The Catenibacterium DUF5055 domain-containing protein posed a problem of mixed chemistry: a largely helical site where greasy side chains lay among glutamates. A binder had to cover the nonpolar surface without leaving those charges stranded. Every structure and reported effect below came from a computed prediction of the interface, not from measurement.

Target sequence: MEKTNSTTIKFAYEGKNYELGYTREIVGKMVGEGFEIEKAAKNPLDAIYELFINSFEMNHQDTDIDTREKILKNLGNKEHLFAVLVEMFSEPIEFLGEPEKNAIEWTV

Starting nanobody: DVQLVESGGGLVQPGGSLRLSCAASESIAGIILLAWYRQGPGEQRELVAVIYSFGMEYYADSVKGRFTISRDNAKNMVYLLMSNLRPEDTAVYYCNRSRSAPWGQGTQVTVSS

The predicted pose of the binder on its target:
């Protein structure tokens, strides 16, 4: 079952409904293919592009690249979009972060 | 998960300043994004400012030039310095790492003449 608590972006475009987001697998593939969020300050337009294009993979794998780019071109407020995309991208990574306060102890 | 506790709110006159604080229960050094949100009376919660781990910041248009977000990784603190406050900045302010993470109690800011 997909995680139901993930932040997503929802909109309608040309009669279709879109729900964009990330899974751990998508983030892992992006990182494995060389995406580095920590370098976004050097090239923020490239970072927005990579984040946005890959956010379709969660629910819209069949949407071709030309359509994804057309939607990106038509979305307003790219600075806000970037903030939300980074928020969404970070959620699967932080799942593997620090344990809750009742952490399981382990030994060798 | 990191617990985040907001403080520093209060009653202030228009044109005044406040600094909000967000204390984290754990290290924030590896957290990619930390943000301030606010919710005014009868309004939806809205994003105010973001500080990224990679040296960028975002500000909503309504607060650009008046608010400054910062982080102190050594103290596990996030701050929001609010200057030239207006009545429309009245809201409960929240610190969080994402909309899907648990929300704290927030801190009330009231700007009243």
């Amino acid at each position: 079952m997909e995680k139901t608590n993930s932040t997503t972006i929802k909109f309608a475009y040309e009669g279709k409904n879109y729900e964009l987001g990330y899974t751990r697998e998508i983030v892992g593939k992006m990182v494995g293919e060389g995406f580095e969020i920590e370098k976004a300050a050097k090239n923020p337009l490239d970072a927005i592009y990579e984040l946005f294009i890959n956010s379709f993979e969660m629910n819209h794998q069949d949407t071709d690249i030309d359509t994804r780019e057309k939607i990106l071109k038509n979305l307003g407020n790219k600075e806000h979009l970037f903030a939300v995309l980074v928020e969404m991208f970070s959620e699967p990574i932080e799942f593997l972060g620090e344990p809750e306060k009742n952490a399981i102890e382990w030994t060798v | 998960d990191v617990q985040l506790v907001e403080s520093g709110g209060g009653l202030v006159q228009p044109g005044g300043s406040l600094r909000l604080s967000c204390a984290a229960s754990e290290s924030i050094a590896g957290i990619i994004l930390l943000a301030w949100y606010r919710q005014g009376p009868g309004e939806q919660r809205e994003l105010v400012a973001v500080i990224y781990s990679f040296g960028m910041e975002y500000y909503a248009d309504s607060v650009k030039g008046r608010f400054t977000i910062s982080r102190d990784n050594a103290k596990n603190m996030v701050y929001l310095l609010m200057s030239n406050l207006r009545p429309e900045d009245t809201a409960v302010y929240y610190c969080n790492r994402s909309r899907s993470a648990p929300w704290g109690q927030g801190t009330q800011v009231t700007v009243s003449s």

Numbering ran sequentially along each chain, not by an antibody scheme. Initially the binder's CDR2 loop lay against target Phe82, Ala83 and Val86, CDR1 sat alongside, and CDR3 faced target Glu87, Glu91 and Glu94. Substitutions were always in the binder. Each candidate was built on and compared with the baseline, the best design so far, and was carried forward only if it did better.

The first candidate changed arginine 97 to lysine and arginine 99 to serine, CDR3 residues that had formed salt bridges with target Glu94 and Glu87, respectively. Computed binding went down sharply. No reliable pose emerged; disturbing both bridges was a plausible cause, though the substitutions could not be judged separately.

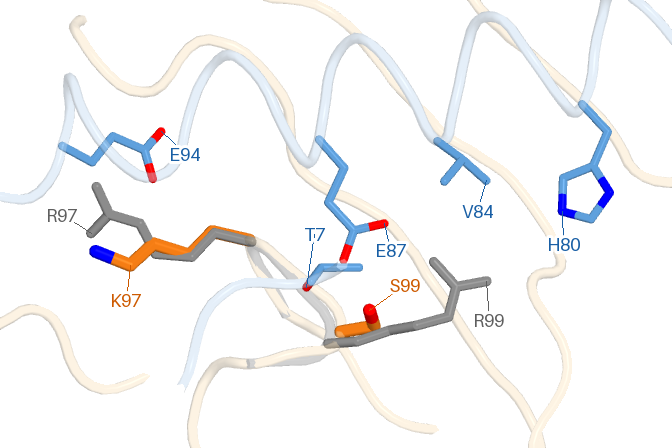
Arginine 97 to lysine and arginine 99 to serine, overlaid on the earlier pose near Glu87 and Glu94, with old side chains gray, new ones orange and target residues blue. Throughout, dashed lines are the polar contacts of just the one model drawn; the discussion ignores those that don't recur across predictions.

Isoleucine 31 to valine came paired with serine 98 to arginine. Ile31, in CDR1, had grazed target Glu94, while Ser98, in CDR3, had lain against Glu87 and Glu91, hydrogen bonding to the latter. The pair gave a predicted gain and became the baseline. Val31 still grazed Glu94, and Arg98 kept both neighbors while adding a salt bridge to Glu94. A cation suited this acidic stretch, but the pairing left credit unassigned.

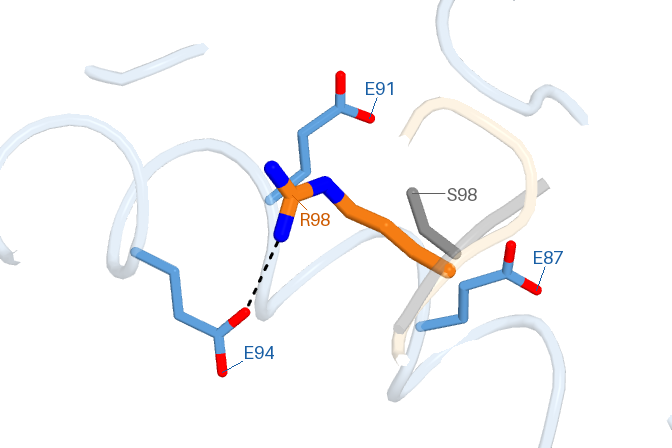
Serine 98 to arginine, beside target Glu87, Glu91 and Glu94.

Arginine 98 to proline then replaced that bridge to target Glu94. The candidate was predicted to bind far worse. The binder shifted, putting Pro98 against target Ala83 and Val84 and separating its Phe54 from target Phe82. Proline probably constrained the loop as well as removing the charge.

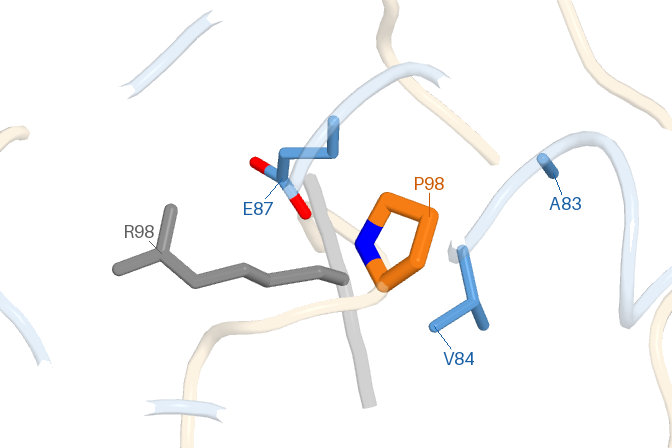
Arginine 98 to proline near target Ala83, Val84 and Glu87, with the old binder overlaid on the new pose.

Proline 102 to serine altered the end of CDR3, where the ring had only brushed target Glu2. Predicted binding was reduced. Ser102 made no lasting contact, and so faint a lost touch explained little.

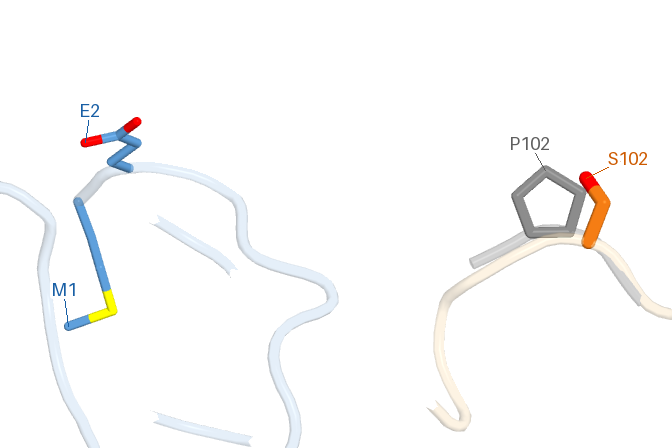
Proline 102 to serine, near target Met1 and Glu2.

Proline 102 to methionine put a long, nonpolar chain in place of the same ring beside target Glu2. This underperformed in silico. Met102 found no steady partner, and binder Arg97 lost its packing against target Glu94.

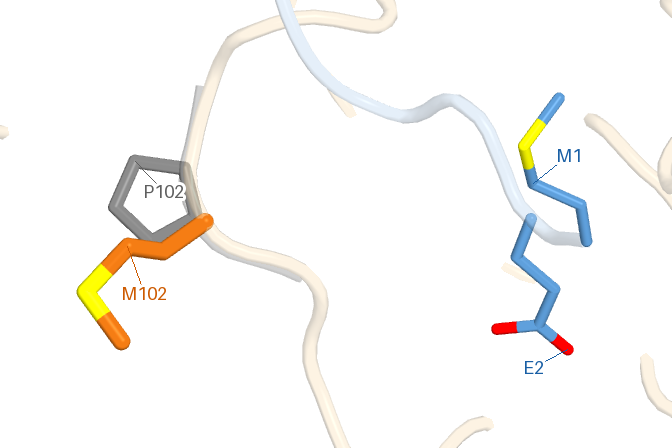
Proline 102 to methionine, near target Met1 and Glu2.

Proline 102 to alanine left just a methyl group at that lightly touching position. The result was a predicted loss, with the same contact changes as methionine. Since polar, long and small replacements all fell short, proline's rigid backbone probably helped shape CDR3.

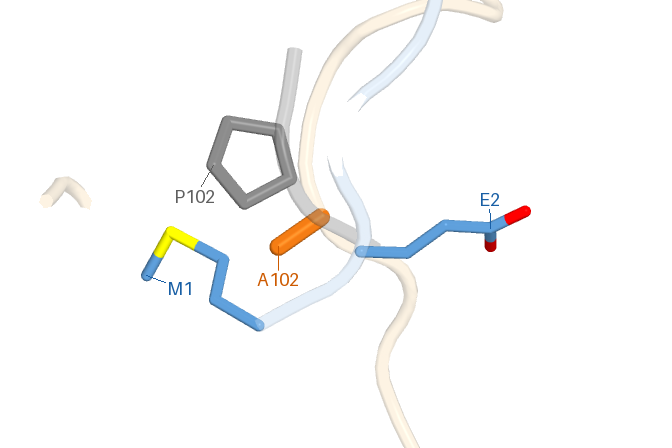
Proline 102 to alanine, near target Met1 and Glu2.

The next candidate combined tyrosine 52 to lysine with serine 100 to asparagine. Tyr52, in CDR2, had covered target Phe82, Ala83 and Val86 and hydrogen bonded to the Ala83 backbone; Ser100, in CDR3, had hydrogen bonded to target Thr4 and Glu91. Computed binding fell steeply, and no dependable pose remained. A charge on the nonpolar patch seemed unfavorable, although Asn100 may have contributed.

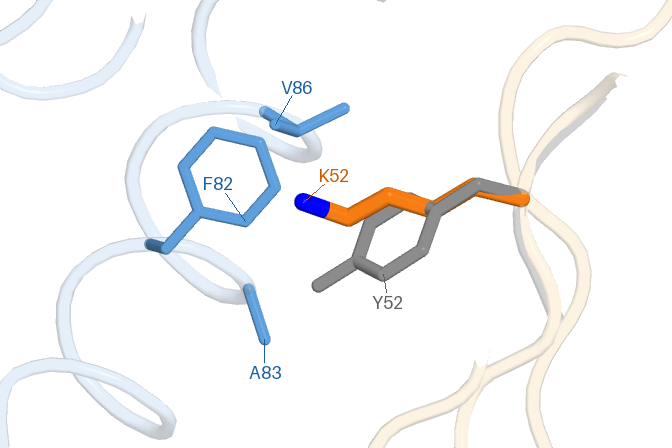
Tyrosine 52 to lysine, overlaid on the earlier pose by target Phe82, Ala83 and Val86.

Arginine 98 to lysine kept the positive charge that had rested against target Glu87 and Glu91 and bridged to Glu94. A large predicted loss followed. Lys98 preserved all those contacts, while binder Arg97 lost its packing on Glu94. The contacts hardly explained the size of the drop; arginine's broad, flat guanidinium group may have fitted among the carboxylates better.

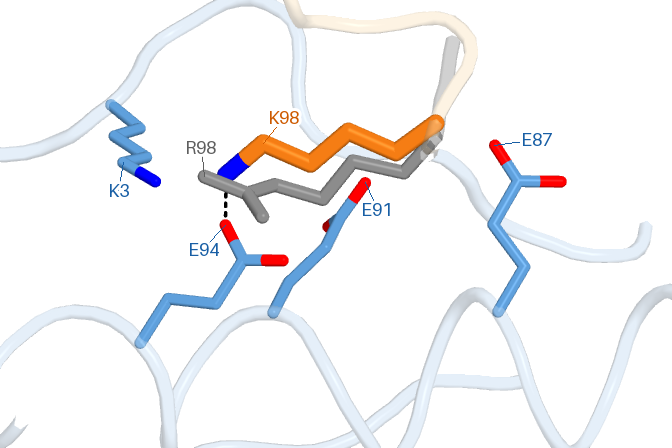
Arginine 98 to lysine, among target Glu87, Glu91 and Glu94.

Glutamate 26 to histidine accompanied arginine 99 to lysine. Glu26, in CDR1, had lacked a stable contact, whereas Arg99 had held target Glu87 through packing, a backbone hydrogen bond and a salt bridge. Predicted binding was greatly reduced. His26 skimmed target Pro99, and Lys99 kept the packing and hydrogen bond but not the bridge, perhaps for lack of reach. Either substitution could have been responsible.

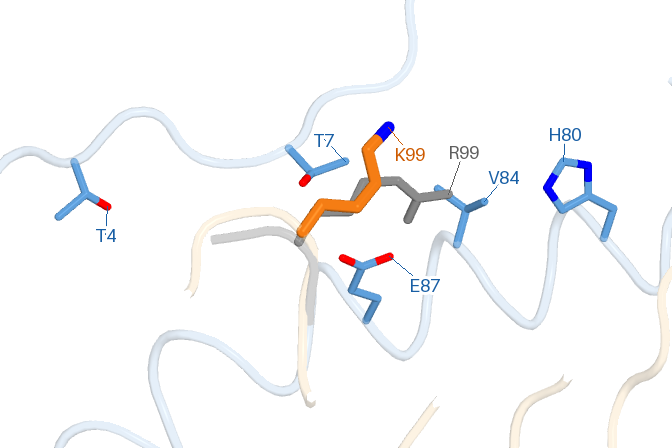
Arginine 99 to lysine, near target Thr7, Val84 and Glu87.

Leucine 33 to proline changed a CDR1 residue that had leaned on target Glu87. The candidate underperformed badly in silico and could not be placed with confidence. Proline lacks a backbone NH and may have distorted the loop's base.

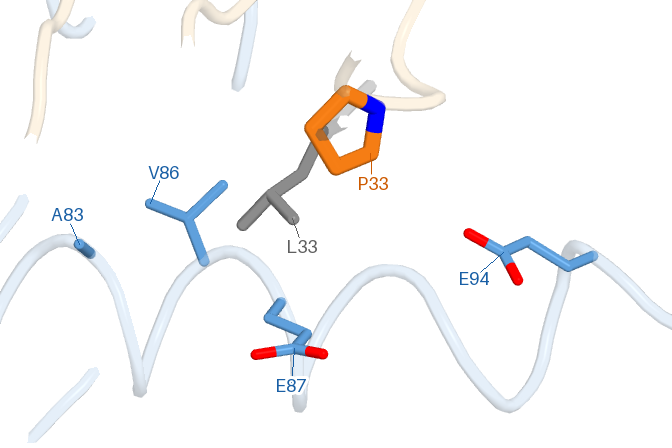
Leucine 33 to proline, near target Ala83, Val86 and Glu87.

Glutamate 26 to aspartate was tested with tyrosine 58 to aspartate. Glu26 had no regular partner, but Tyr58, in CDR2, had spanned target Glu79, His80 and Ala83. Computed binding went far down. Asp26 and Asp58 only grazed target Glu98 and Glu79, respectively. Glu79 also lost its bridge to binder Lys64 and lay near binder Asp61. Lost aromatic cover and charge repulsion were likely causes, though neither substitution was isolated.

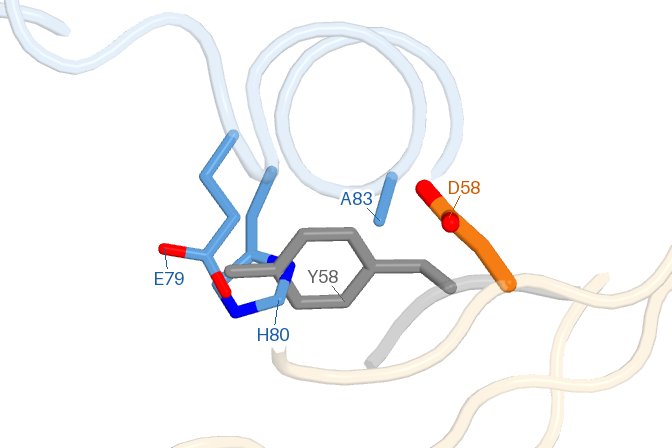
Tyrosine 58 to aspartate, beside target Glu79, His80 and Ala83.

Arginine 97 to isoleucine placed a branched hydrocarbon where arginine had packed and paired with target Glu94. It was predicted to bind much worse, without a credible pose. Isoleucine could not offer the salt bridge, which probably helped anchor CDR3.

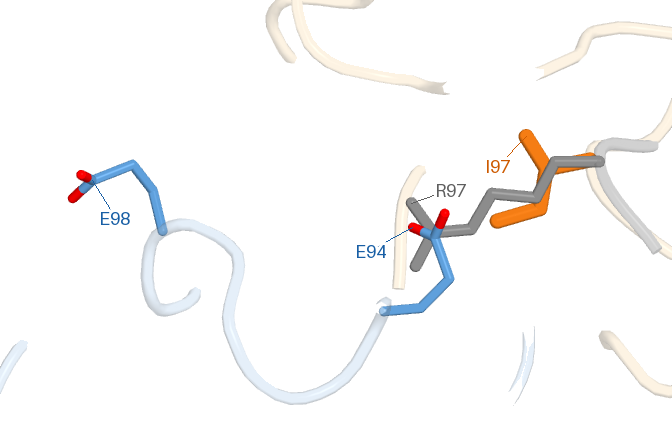
Arginine 97 to isoleucine, near target Glu94 and Glu98.

Phenylalanine 54 to tyrosine added a hydroxyl to the CDR2 ring nestled among target Ile37, Glu38, Ala40, Phe82 and Val86. The predicted loss was large, and the pose became uncertain. This mostly nonpolar pocket may have lacked room or a hydrogen-bond partner for the hydroxyl.

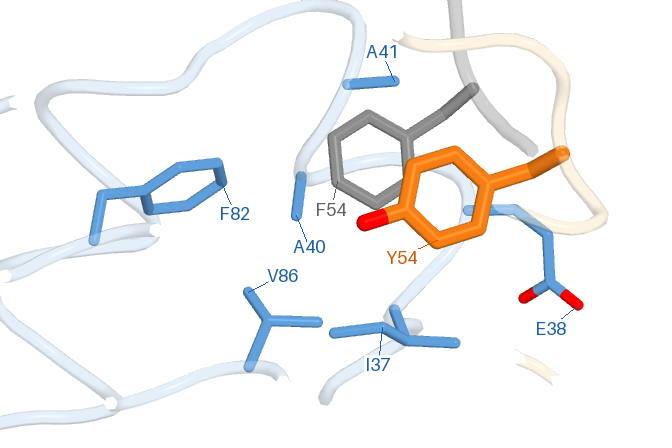
Phenylalanine 54 to tyrosine, among target Ile37, Glu38, Ala40, Phe82 and Val86.

Phenylalanine 54 to leucine, together with tyrosine 58 to arginine, replaced both that pocket ring and the one over target Glu79, His80 and Ala83. Predicted binding dropped heavily, leaving no trustworthy arrangement. Two flat packing surfaces had probably been lost, but their shares were unknown.

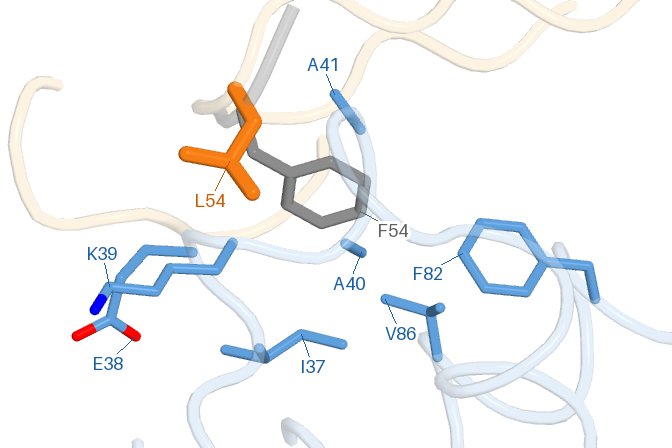
Phenylalanine 54 to leucine, overlaid on the earlier pose among target Ile37, Ala40, Phe82 and Val86.

Alanine 101 to leucine enlarged a CDR3 residue that had made no steady target contact. It outperformed the baseline in silico and replaced it. Leu101 also stayed clear of the target. Binder Arg99 gained packing on target Thr7, while Arg97 lost packing on Glu94 and Ser100 lost its hydrogen bond to Glu91. These contacts did not explain the gain, which may have reflected loop shape.

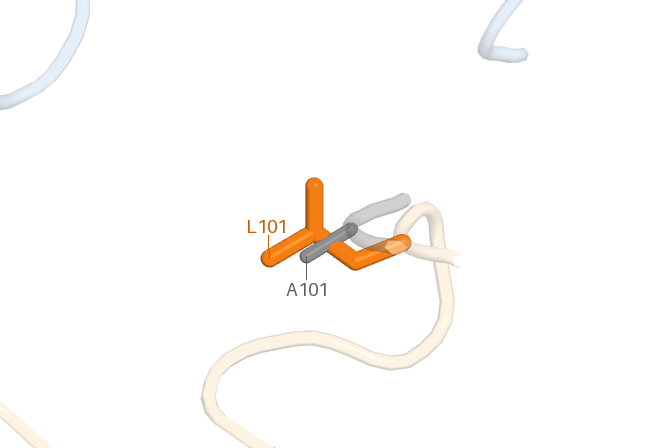
Alanine 101 to leucine, with no target residue close enough to draw.

Arginine 98 to serine restored the original residue where arginine had touched target Glu87 and Glu91 and bridged to Glu94. Computed binding went down. Ser98 kept only a hydrogen bond to Glu91, though binder Arg97 and Ser100 recovered their lost contacts. This single reversal supported Arg98 as a contributor to the earlier paired gain.

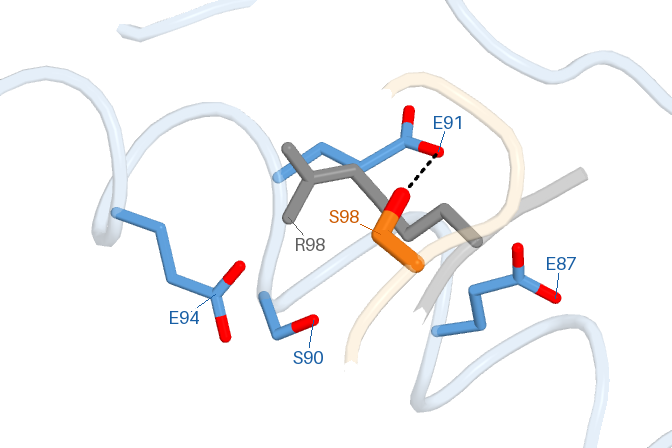
Arginine 98 to serine, beside target Glu87, Glu91 and Glu94.

Arginine 99 to leucine altered the residue now lying against target Thr7 and bridging to Glu87. Predicted binding was much reduced. Leu99 packed against Val84 and Glu87 and retained the backbone hydrogen bond, but the salt bridge vanished and binder Tyr58 left target His80 and Ala83. A new bridge from binder Glu26 to target Lys101 apparently could not compensate.

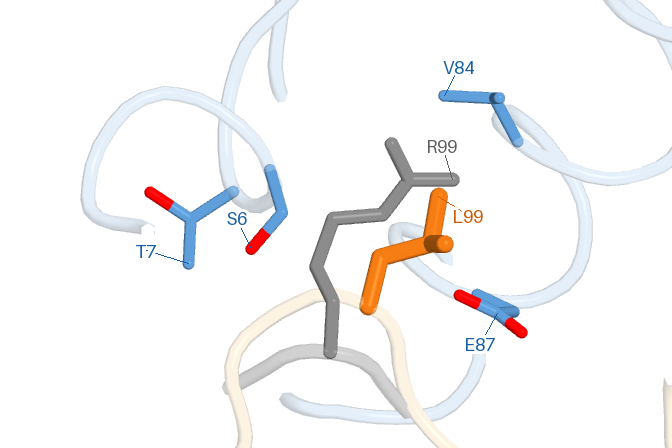
Arginine 99 to leucine, near target Thr7, Val84 and Glu87.

Leucine 33 to phenylalanine introduced a ring where leucine had contacted target Val86 and Glu87. Predicted binding was improved, making this the baseline. Phe33 kept both contacts and reached Ala83, and binder framework Tyr37 gained a hydrogen bond to Glu87, although Tyr52 lost its bond to the Ala83 backbone. The larger ring likely covered the helix more fully.

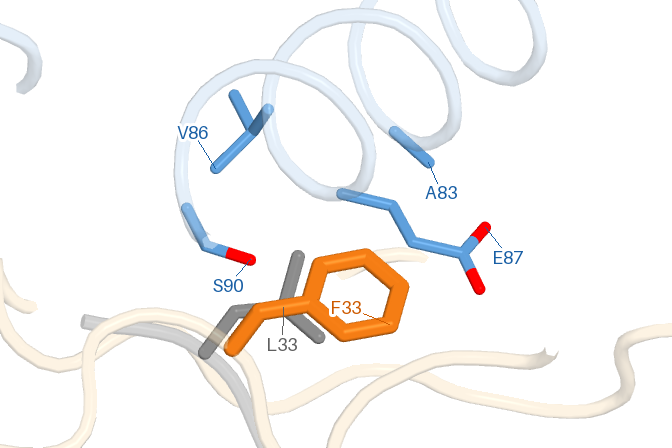
Leucine 33 to phenylalanine, against target Ala83, Val86 and Glu87.

That candidate was the best overall. It carried Val31, Phe33, Arg98 and Leu101, had a confidently modelled interface, and was predicted to bind far better than the starting nanobody.

Final sequence: DVQLVESGGGLVQPGGSLRLSCAASESIAGVIFLAWYRQGPGEQRELVAVIYSFGMEYYADSVKGRFTISRDNAKNMVYLLMSNLRPEDTAVYYCNRRRSLPWGQGTQVTVSS

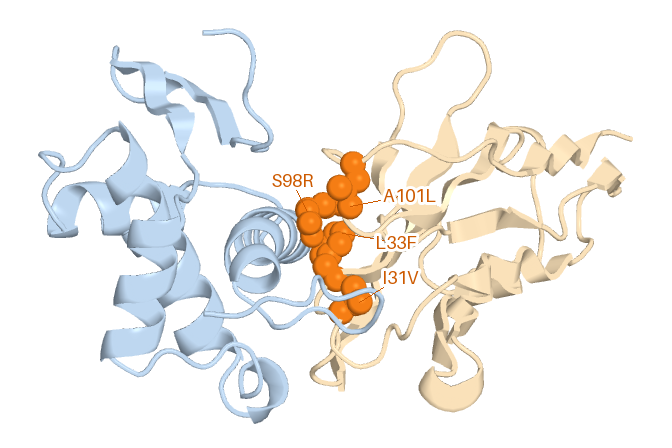
The final complex, with the target pale blue, the binder pale orange and side chains differing from the start as orange spheres.

Against this target, the predictions favored aromatic cover beside a row of arginines. Binder Phe33 and Phe54 suited the nonpolar surface around target Ile37, Phe82, Ala83 and Val86. Tyr52 and Tyr58 extended that cover, though they were replaced only in paired substitutions. Arginines at binder positions 97, 98 and 99 were favored for bridging to target Glu94 and Glu87, with Leu101 and Pro102 perhaps shaping their loop. The predictions disfavored proline at 33 or 98, a hydroxyl on the ring at 54, uncharged residues at 97 to 99 and, more tentatively, added acid near target Glu79. Charge alone was not enough: lysine was a poor predicted stand-in for Arg98 even with its salt bridge intact.